Redesigning a minibinder against a dirigent protein

The starting design is a 75-residue minibinder with this sequence: SPPAIEPLDGDAARGGRRRVRAYVQPRKQLGDSDERMARHLARHNPRARAIYDAVARETNLTEREILRVIALVTQ

Its target is a dirigent protein from the Brassicaceae, possibly a single domain of it: MYGYNPTSVEVAEAAQTNTSKTYFGSMFVMDCPITTLPNISSNIIGYAQGMTASASQTELGLLMILHFVFTEREYNGSTISILGRNLVFENVREMPVVGGSGLFRFARGYAEGKTYSLDVKSGNATLEYNVFILHP

All structures here are computed, and every outcome is an estimate from the modelled interface rather than a measurement. The binder's second strand runs between target strands, making backbone hydrogen bonds with the stretch from Leu127 to His135 on one side and with Pro33, Thr35 and Thr7 on the other. Its second helix lies against the target's Asn18 to Tyr23, and its C-terminal helix reaches target Val88, Phe89, Leu118 and Val120. Each trial alters the working design, meaning the best design so far, and changes always refer to binder positions.

1. L8Y replaces a first-strand leucine that only grazes target Phe132. Predicted affinity is about the same, and the change is not kept. The tyrosine rests more fully against Phe132, but this extra contact appears to be worth little.

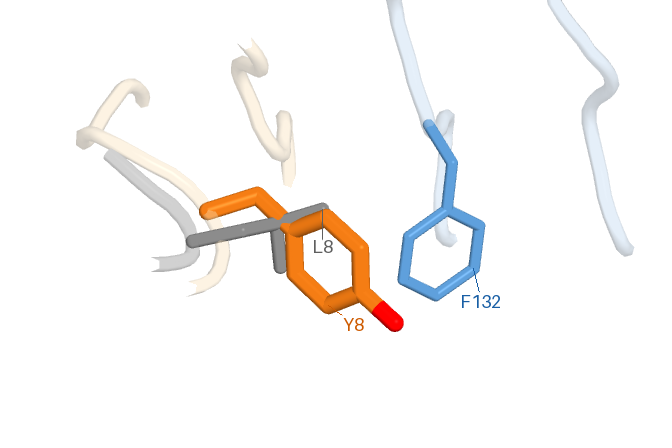
L8Y beside target Phe132, with the old side chain in gray, the new one in orange and the target in blue. Each close-up shows one of several predicted models, with close polar atoms joined by dashes; the discussion ignores those that don't recur across predictions.

2. L41F alters a second-helix leucine that touches target Thr22 and Leu60. No real shift in affinity is expected, so Leu41 stays. The ring keeps Leu60 and trades Thr22 for target Phe89, while binder Arg36 loses its salt bridge to target Glu10. Gains and losses may simply cancel.

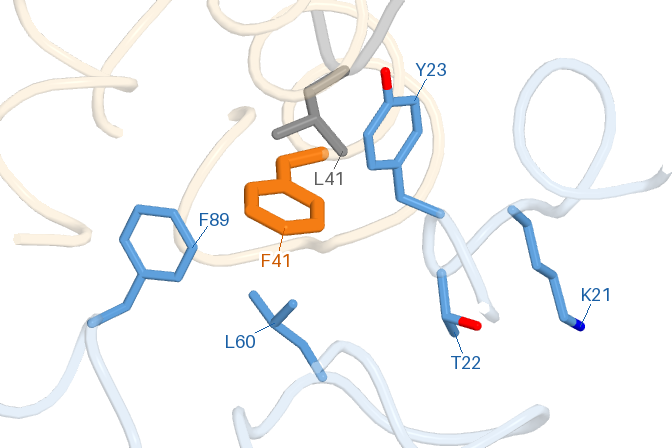
L41F among target Thr22, Tyr23, Leu60 and Phe89.

3. N45G and I51R come together. Binder Asn45, in a loop, hydrogen-bonds to the backbone of target Lys21, and Ile51, in the third helix, touches target Phe89. The pair is expected to reduce affinity and is dropped. Glycine loses the hydrogen bond, and although Arg51 still meets Phe89, binder Thr74 parts from target Leu60 and Phe89. A looser loop could be responsible, but the two changes cannot be separated.

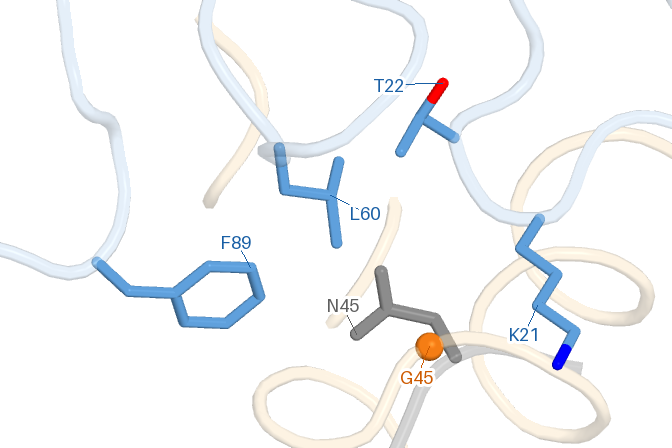
N45G near target Lys21, Thr22, Leu60 and Phe89.

4. V20T and A22F both fall in the second strand. Val20 touches target Phe70 and pairs with target Val131, while Ala22 offers only backbone pairing with target Tyr129. Expected affinity hardly moves, and neither is kept. Phe22 reaches a hydrophobic patch of the target formed by Ile34, Phe68, Phe70, Tyr129 and Val131. However, binder residues 20 and 24 lose Phe70 and Phe68 respectively, so the ring may largely replace contacts its neighbours were making.

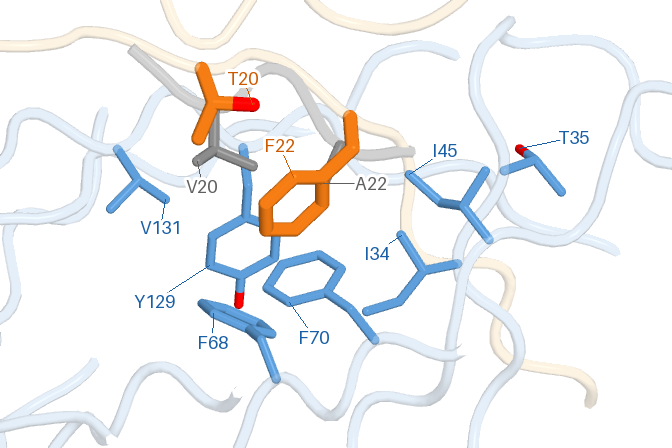
V20T and A22F with target Ile34, Phe68, Phe70, Tyr129 and Val131.

5. P26V replaces a second-strand proline lying against target Ala125 and Leu127. It is expected to enhance affinity and enters the working design. Valine keeps those contacts, adds target Cys32 and forms a backbone hydrogen bond with Ala125. Proline has no amide hydrogen to donate, whereas valine has one and is well suited to a strand. Better pairing is therefore the likely gain, apparently outweighing binder Arg36's lost salt bridges to target Glu10 and Glu13.

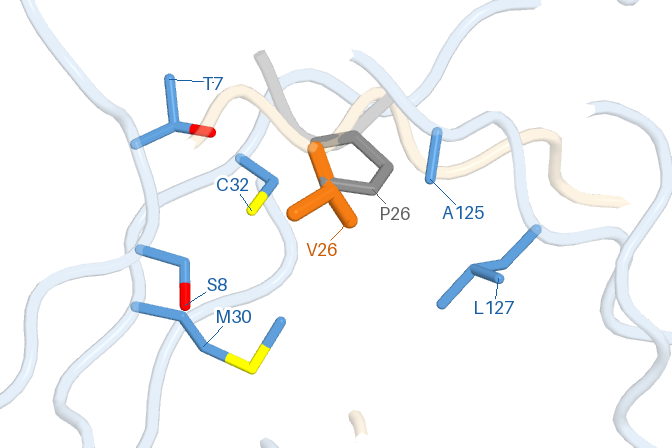
P26V beside target Cys32, Ala125 and Leu127.

6. R18M, A38L and L41A are combined. In the second strand, Arg18 touches target Ile133 and hydrogen-bonds to target His135. In the second helix, Ala38 has no lasting contact and Leu41 meets target Lys21, Thr22 and Leu60. A large reduction in affinity is expected, and all three are discarded. Met18 finds target Tyr75 and Phe104 but loses the His135 hydrogen bond, Leu38 gains no partner, and Ala41 scarcely reaches Leu60. Lost packing under the helix is a plausible cause, though it is not isolated.

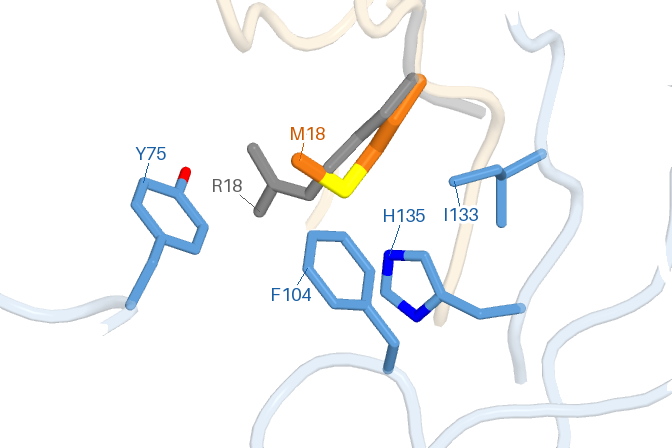
R18M among target Tyr75, Phe104, Ile133 and His135.

7. A22Y is paired with T74K. Binder Ala22 now touches target Phe68, and Thr74, in the C-terminal helix, touches target Leu60, Val88 and Phe89. Affinity is expected to stay level, so the working design stands. Tyr22 enters the hydrophobic patch as binder Ile5 and Val20 lose target Phe70. Lys74 gives up Val88 and Phe89 for target Tyr23 and a hydrogen bond to target Ser26. Again, a ring at position 22 seems mainly to redistribute contacts.

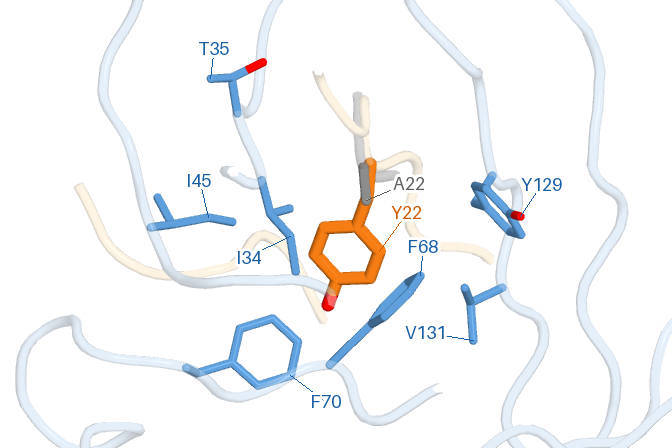
A22Y with target Ile34, Ile45, Phe68, Phe70 and Val131.

8. Y23N and R68Y alter the second strand and the C-terminal helix. Tyr23 pairs with target Thr35 and spreads over target Thr36 to Pro38, Tyr116, Thr126 and Glu128. Arg68 touches target Val120 and bonds to its backbone. Together the changes are expected to enhance affinity, and both are carried forward. Asn23 hydrogen-bonds to target Glu128 and Asn130, and Tyr68 rests on target Gly123. The strand also slides by two residues, changing its register: binder Gln25 now pairs with target Thr35, and binder Arg27 with target Pro33 instead of Thr7. Removing the bulky Tyr23 may permit a better alignment, but neither change can take sole credit.

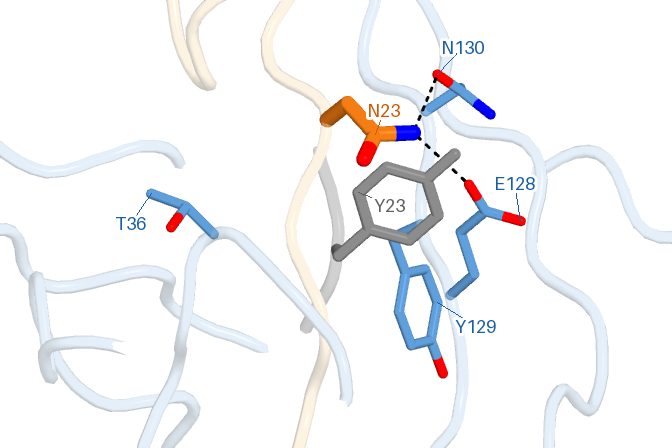
Y23N near target Thr36, Glu128 and Asn130, with the old binder laid onto the new pose.

9. R27Q comes with L72A. Besides pairing with target Pro33, the strand's Arg27 hydrogen-bonds to target Asn124 and the backbone of target Asn39. Leu72, in the C-terminal helix, contacts target Thr115, Leu118, Ala125 and Leu127. This combination is expected to reduce affinity sharply and is set aside. Ala72 retains only Leu118, and Gln27 pairs with target Thr7, suggesting a slip toward the earlier register. Both effects may contribute.

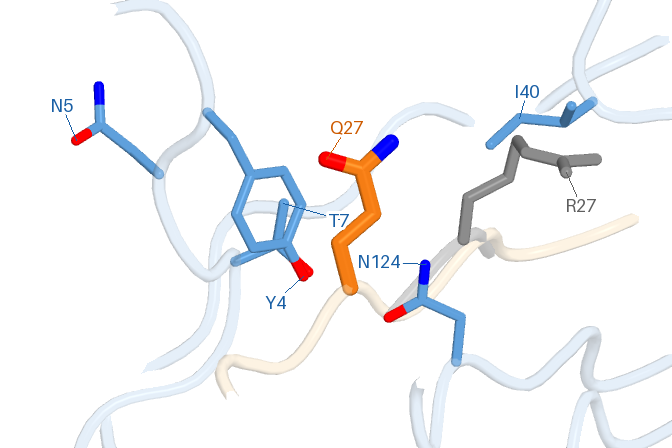
R27Q near target Thr7, Ile40 and Asn124, with the old binder superposed on the new pose.

10. S1I changes the N-terminal serine, which brushes target Leu37. Reduced affinity is expected, so Ser1 remains. Isoleucine makes no closer approach to Leu37, and the contacts do not explain the loss.

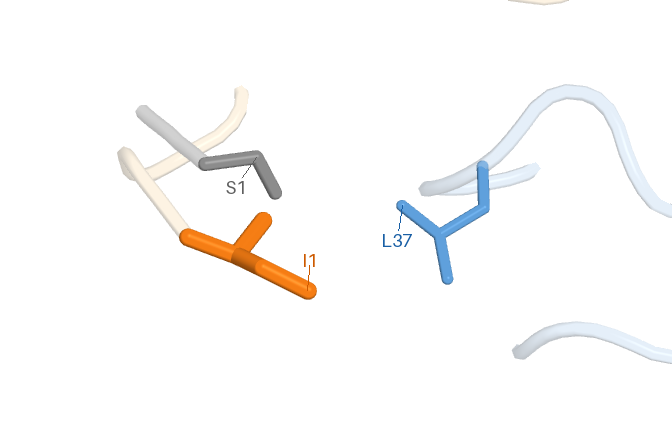
S1I beside target Leu37.

11. R21L, L72Y and T74I are made together. The strand's Arg21 hydrogen-bonds to target Asn130 and touches target Phe132. Binder Leu72 sits among target Thr115, Leu118, Ala125 and Leu127, and binder Thr74 meets target Leu60, Val88 and Phe89. The set is expected to enhance affinity and joins the working design. Leu21 keeps Phe132, Ile74 keeps Val88, and binder Val73 picks up Phe89. Tyr72 preserves most of leucine's packing while hydrogen-bonding to the backbone of target Tyr116 and Ser117. A ring tipped with a hydroxyl seems well matched to this site, although its share of the gain is unknown.

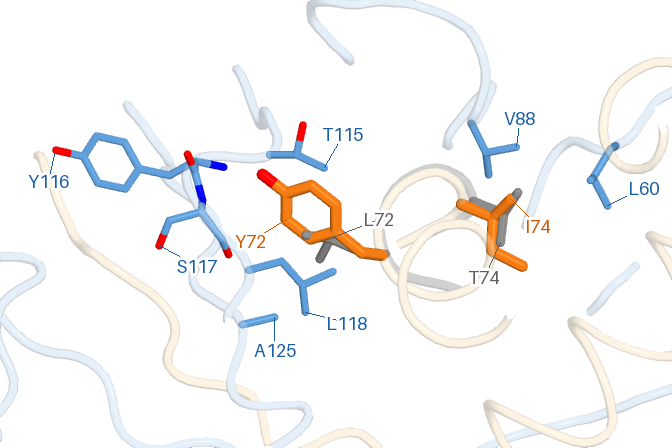
L72Y and T74I with target Val88, Thr115, Tyr116, Ser117 and Leu118.

12. V24W replaces a strand valine that now pairs with target Tyr129 and touches target Ile34 and Phe68. Predicted affinity is essentially unchanged, and valine stays. Tryptophan extends to target Ile45, Phe70, Ile80 and Val131, but binder Val26 loses Ile34 and binder Arg27 loses its hydrogen bond to target Thr126. Since the slide, position 24 occupies the former place of position 22, and bulk here again appears to cost neighbouring contacts.

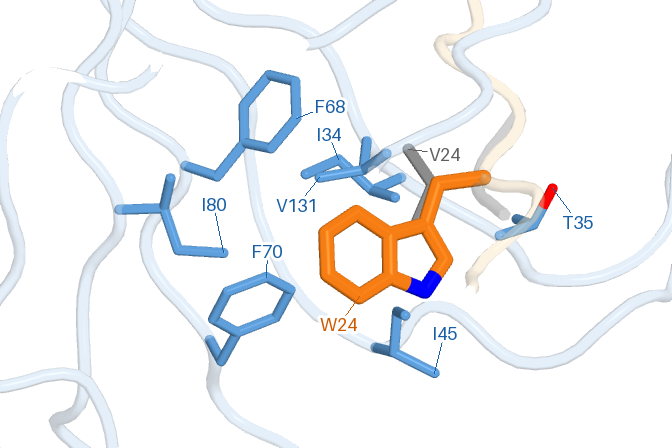
V24W among target Ile34, Ile45, Phe68, Phe70, Ile80 and Val131.

13. Q25V, Q29H and Q75Y replace three glutamines. In the strand, Gln25 lies against target Thr35, Leu37, Pro38, Thr126 and Glu128, while Gln29 touches target Tyr4 and Pro6 and bonds to target Thr7 and Ser122. The terminal Gln75 touches target Leu127, and its backbone bonds to target Asn86 and Arg93. The changes are expected to reduce affinity, and none is kept. Val25 loses Glu128, His29 trades Ser122 for target Asn124, and Tyr75 adds target Leu62. Binder Arg27 also loses hydrogen bonds to target Pro38 and Thr126, so the cost may be partly indirect.

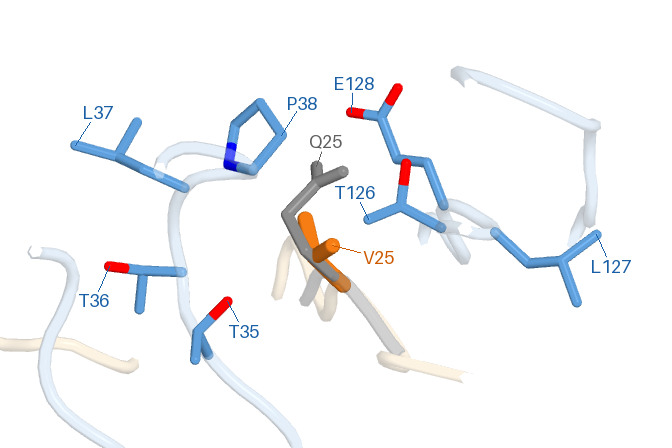
Q25V with target Thr35, Leu37, Pro38, Thr126 and Glu128.

14. L21R and R27L swap two strand residues. Leu21 touches target Phe132, while Arg27 pairs with target Pro33 and hydrogen-bonds to target Thr126 and the backbone of Pro38 and Asn39. Affinity is expected to fall steeply, and the swap is rejected. Arg21 makes only glancing contacts, and Leu27, whose side chain cannot hydrogen-bond, moves to pair with target Thr7. As in trial 9, the register appears to slip back.

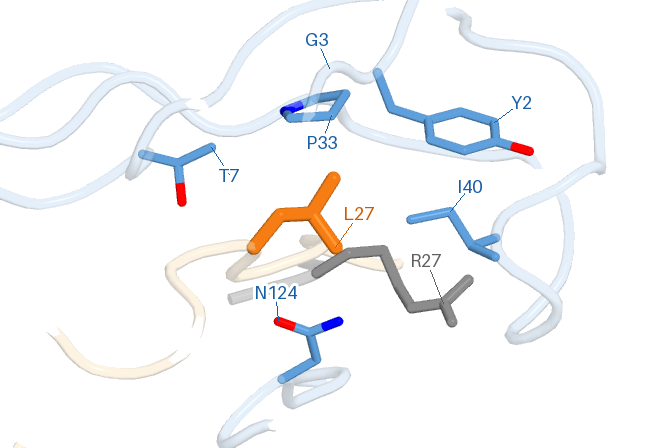
R27L near target Tyr2, Thr7, Pro33, Ile40 and Asn124, with the old binder overlaid on the new pose.

15. Q25K changes only the strand glutamine lying between target Leu37, Pro38, Thr126 and Glu128. Expected affinity is much as before, so Gln25 is retained. Lysine keeps these contacts, reaches target Tyr116 and forms a salt bridge with Glu128. The cost of drawing charged groups out of water may offset their attraction.

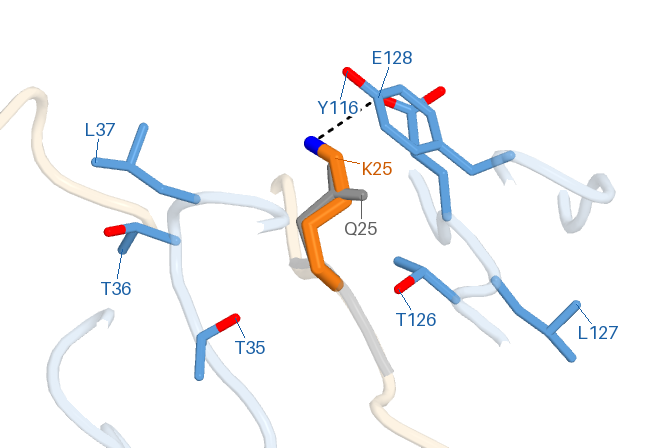
Q25K with target Leu37, Tyr116, Thr126 and Glu128.

16. R27Q, now alone, replaces the arginine that links target Pro38 and Asn39 to Thr126. It is expected to reduce affinity and is not adopted. Gln27 loses those hydrogen bonds and pairs with target Thr7 instead of Pro33. This isolates the position and suggests that arginine's long reach and hydrogen-bond donors hold the shifted register.

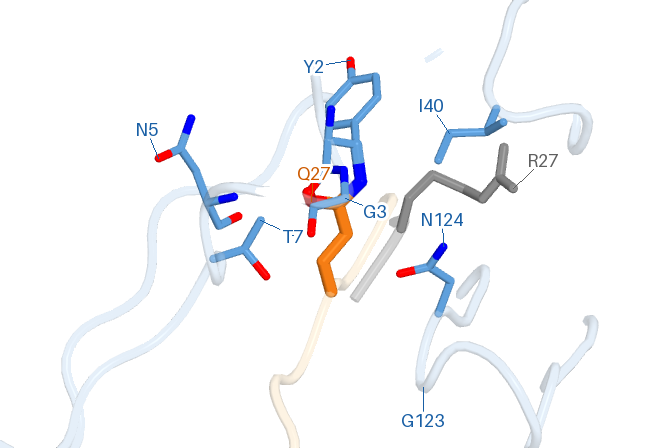
R27Q near target Thr7, Ile40 and Asn124, with the old binder laid onto the new pose.

The best design, from trial 11, carries R21L, Y23N, P26V, R68Y, L72Y and T74I. Its interface is predicted with confidence, and its expected affinity is far above that of the start.

Its sequence is: SPPAIEPLDGDAARGGRRRVLANVQVRKQLGDSDERMARHLARHNPRARAIYDAVARETNLTEREILYVIAYVIQ

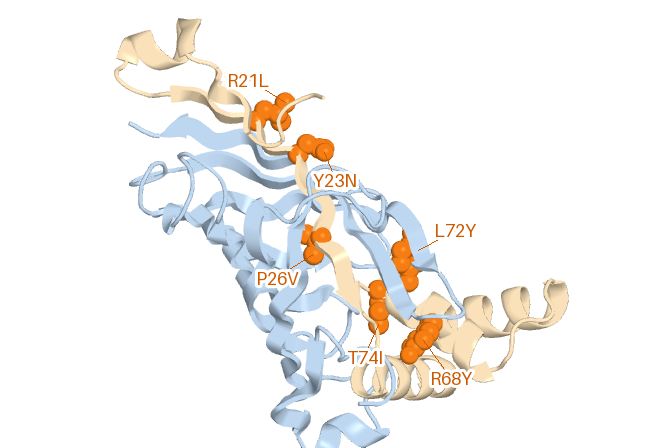
The final complex, with the target in pale blue, the binder in pale orange and side chains that differ from the start as orange spheres.

The predictions favor a binder built around a long strand, paired with target Gly123 to His135 on one side and Thr7, Pro33 and Thr35 on the other. The clearest evidence supports valine over proline at binder position 26, probably for its free backbone amide, and arginine at 27 to bridge the target's Pro38 loop and Thr126. A small polar Asn23, hydrophobic Leu21 and Ile74, and tyrosines at 68 and 72 are favored too, though only as members of combinations. Long polar side chains, glutamine or lysine, serve about equally at 25, as do leucine and phenylalanine at 41.

The predictions argue against replacing binder Arg27 with glutamine or leucine, and against isoleucine at position 1. More tentatively, they discourage alanine at 41 or 72 and the loss of the hydrogen-bonding side chains at 18 and 45. Large aromatic residues facing target Phe68 and Phe70 bring no predicted gain in these trials, so preserving strand pairing and helix packing looks more useful than filling that patch.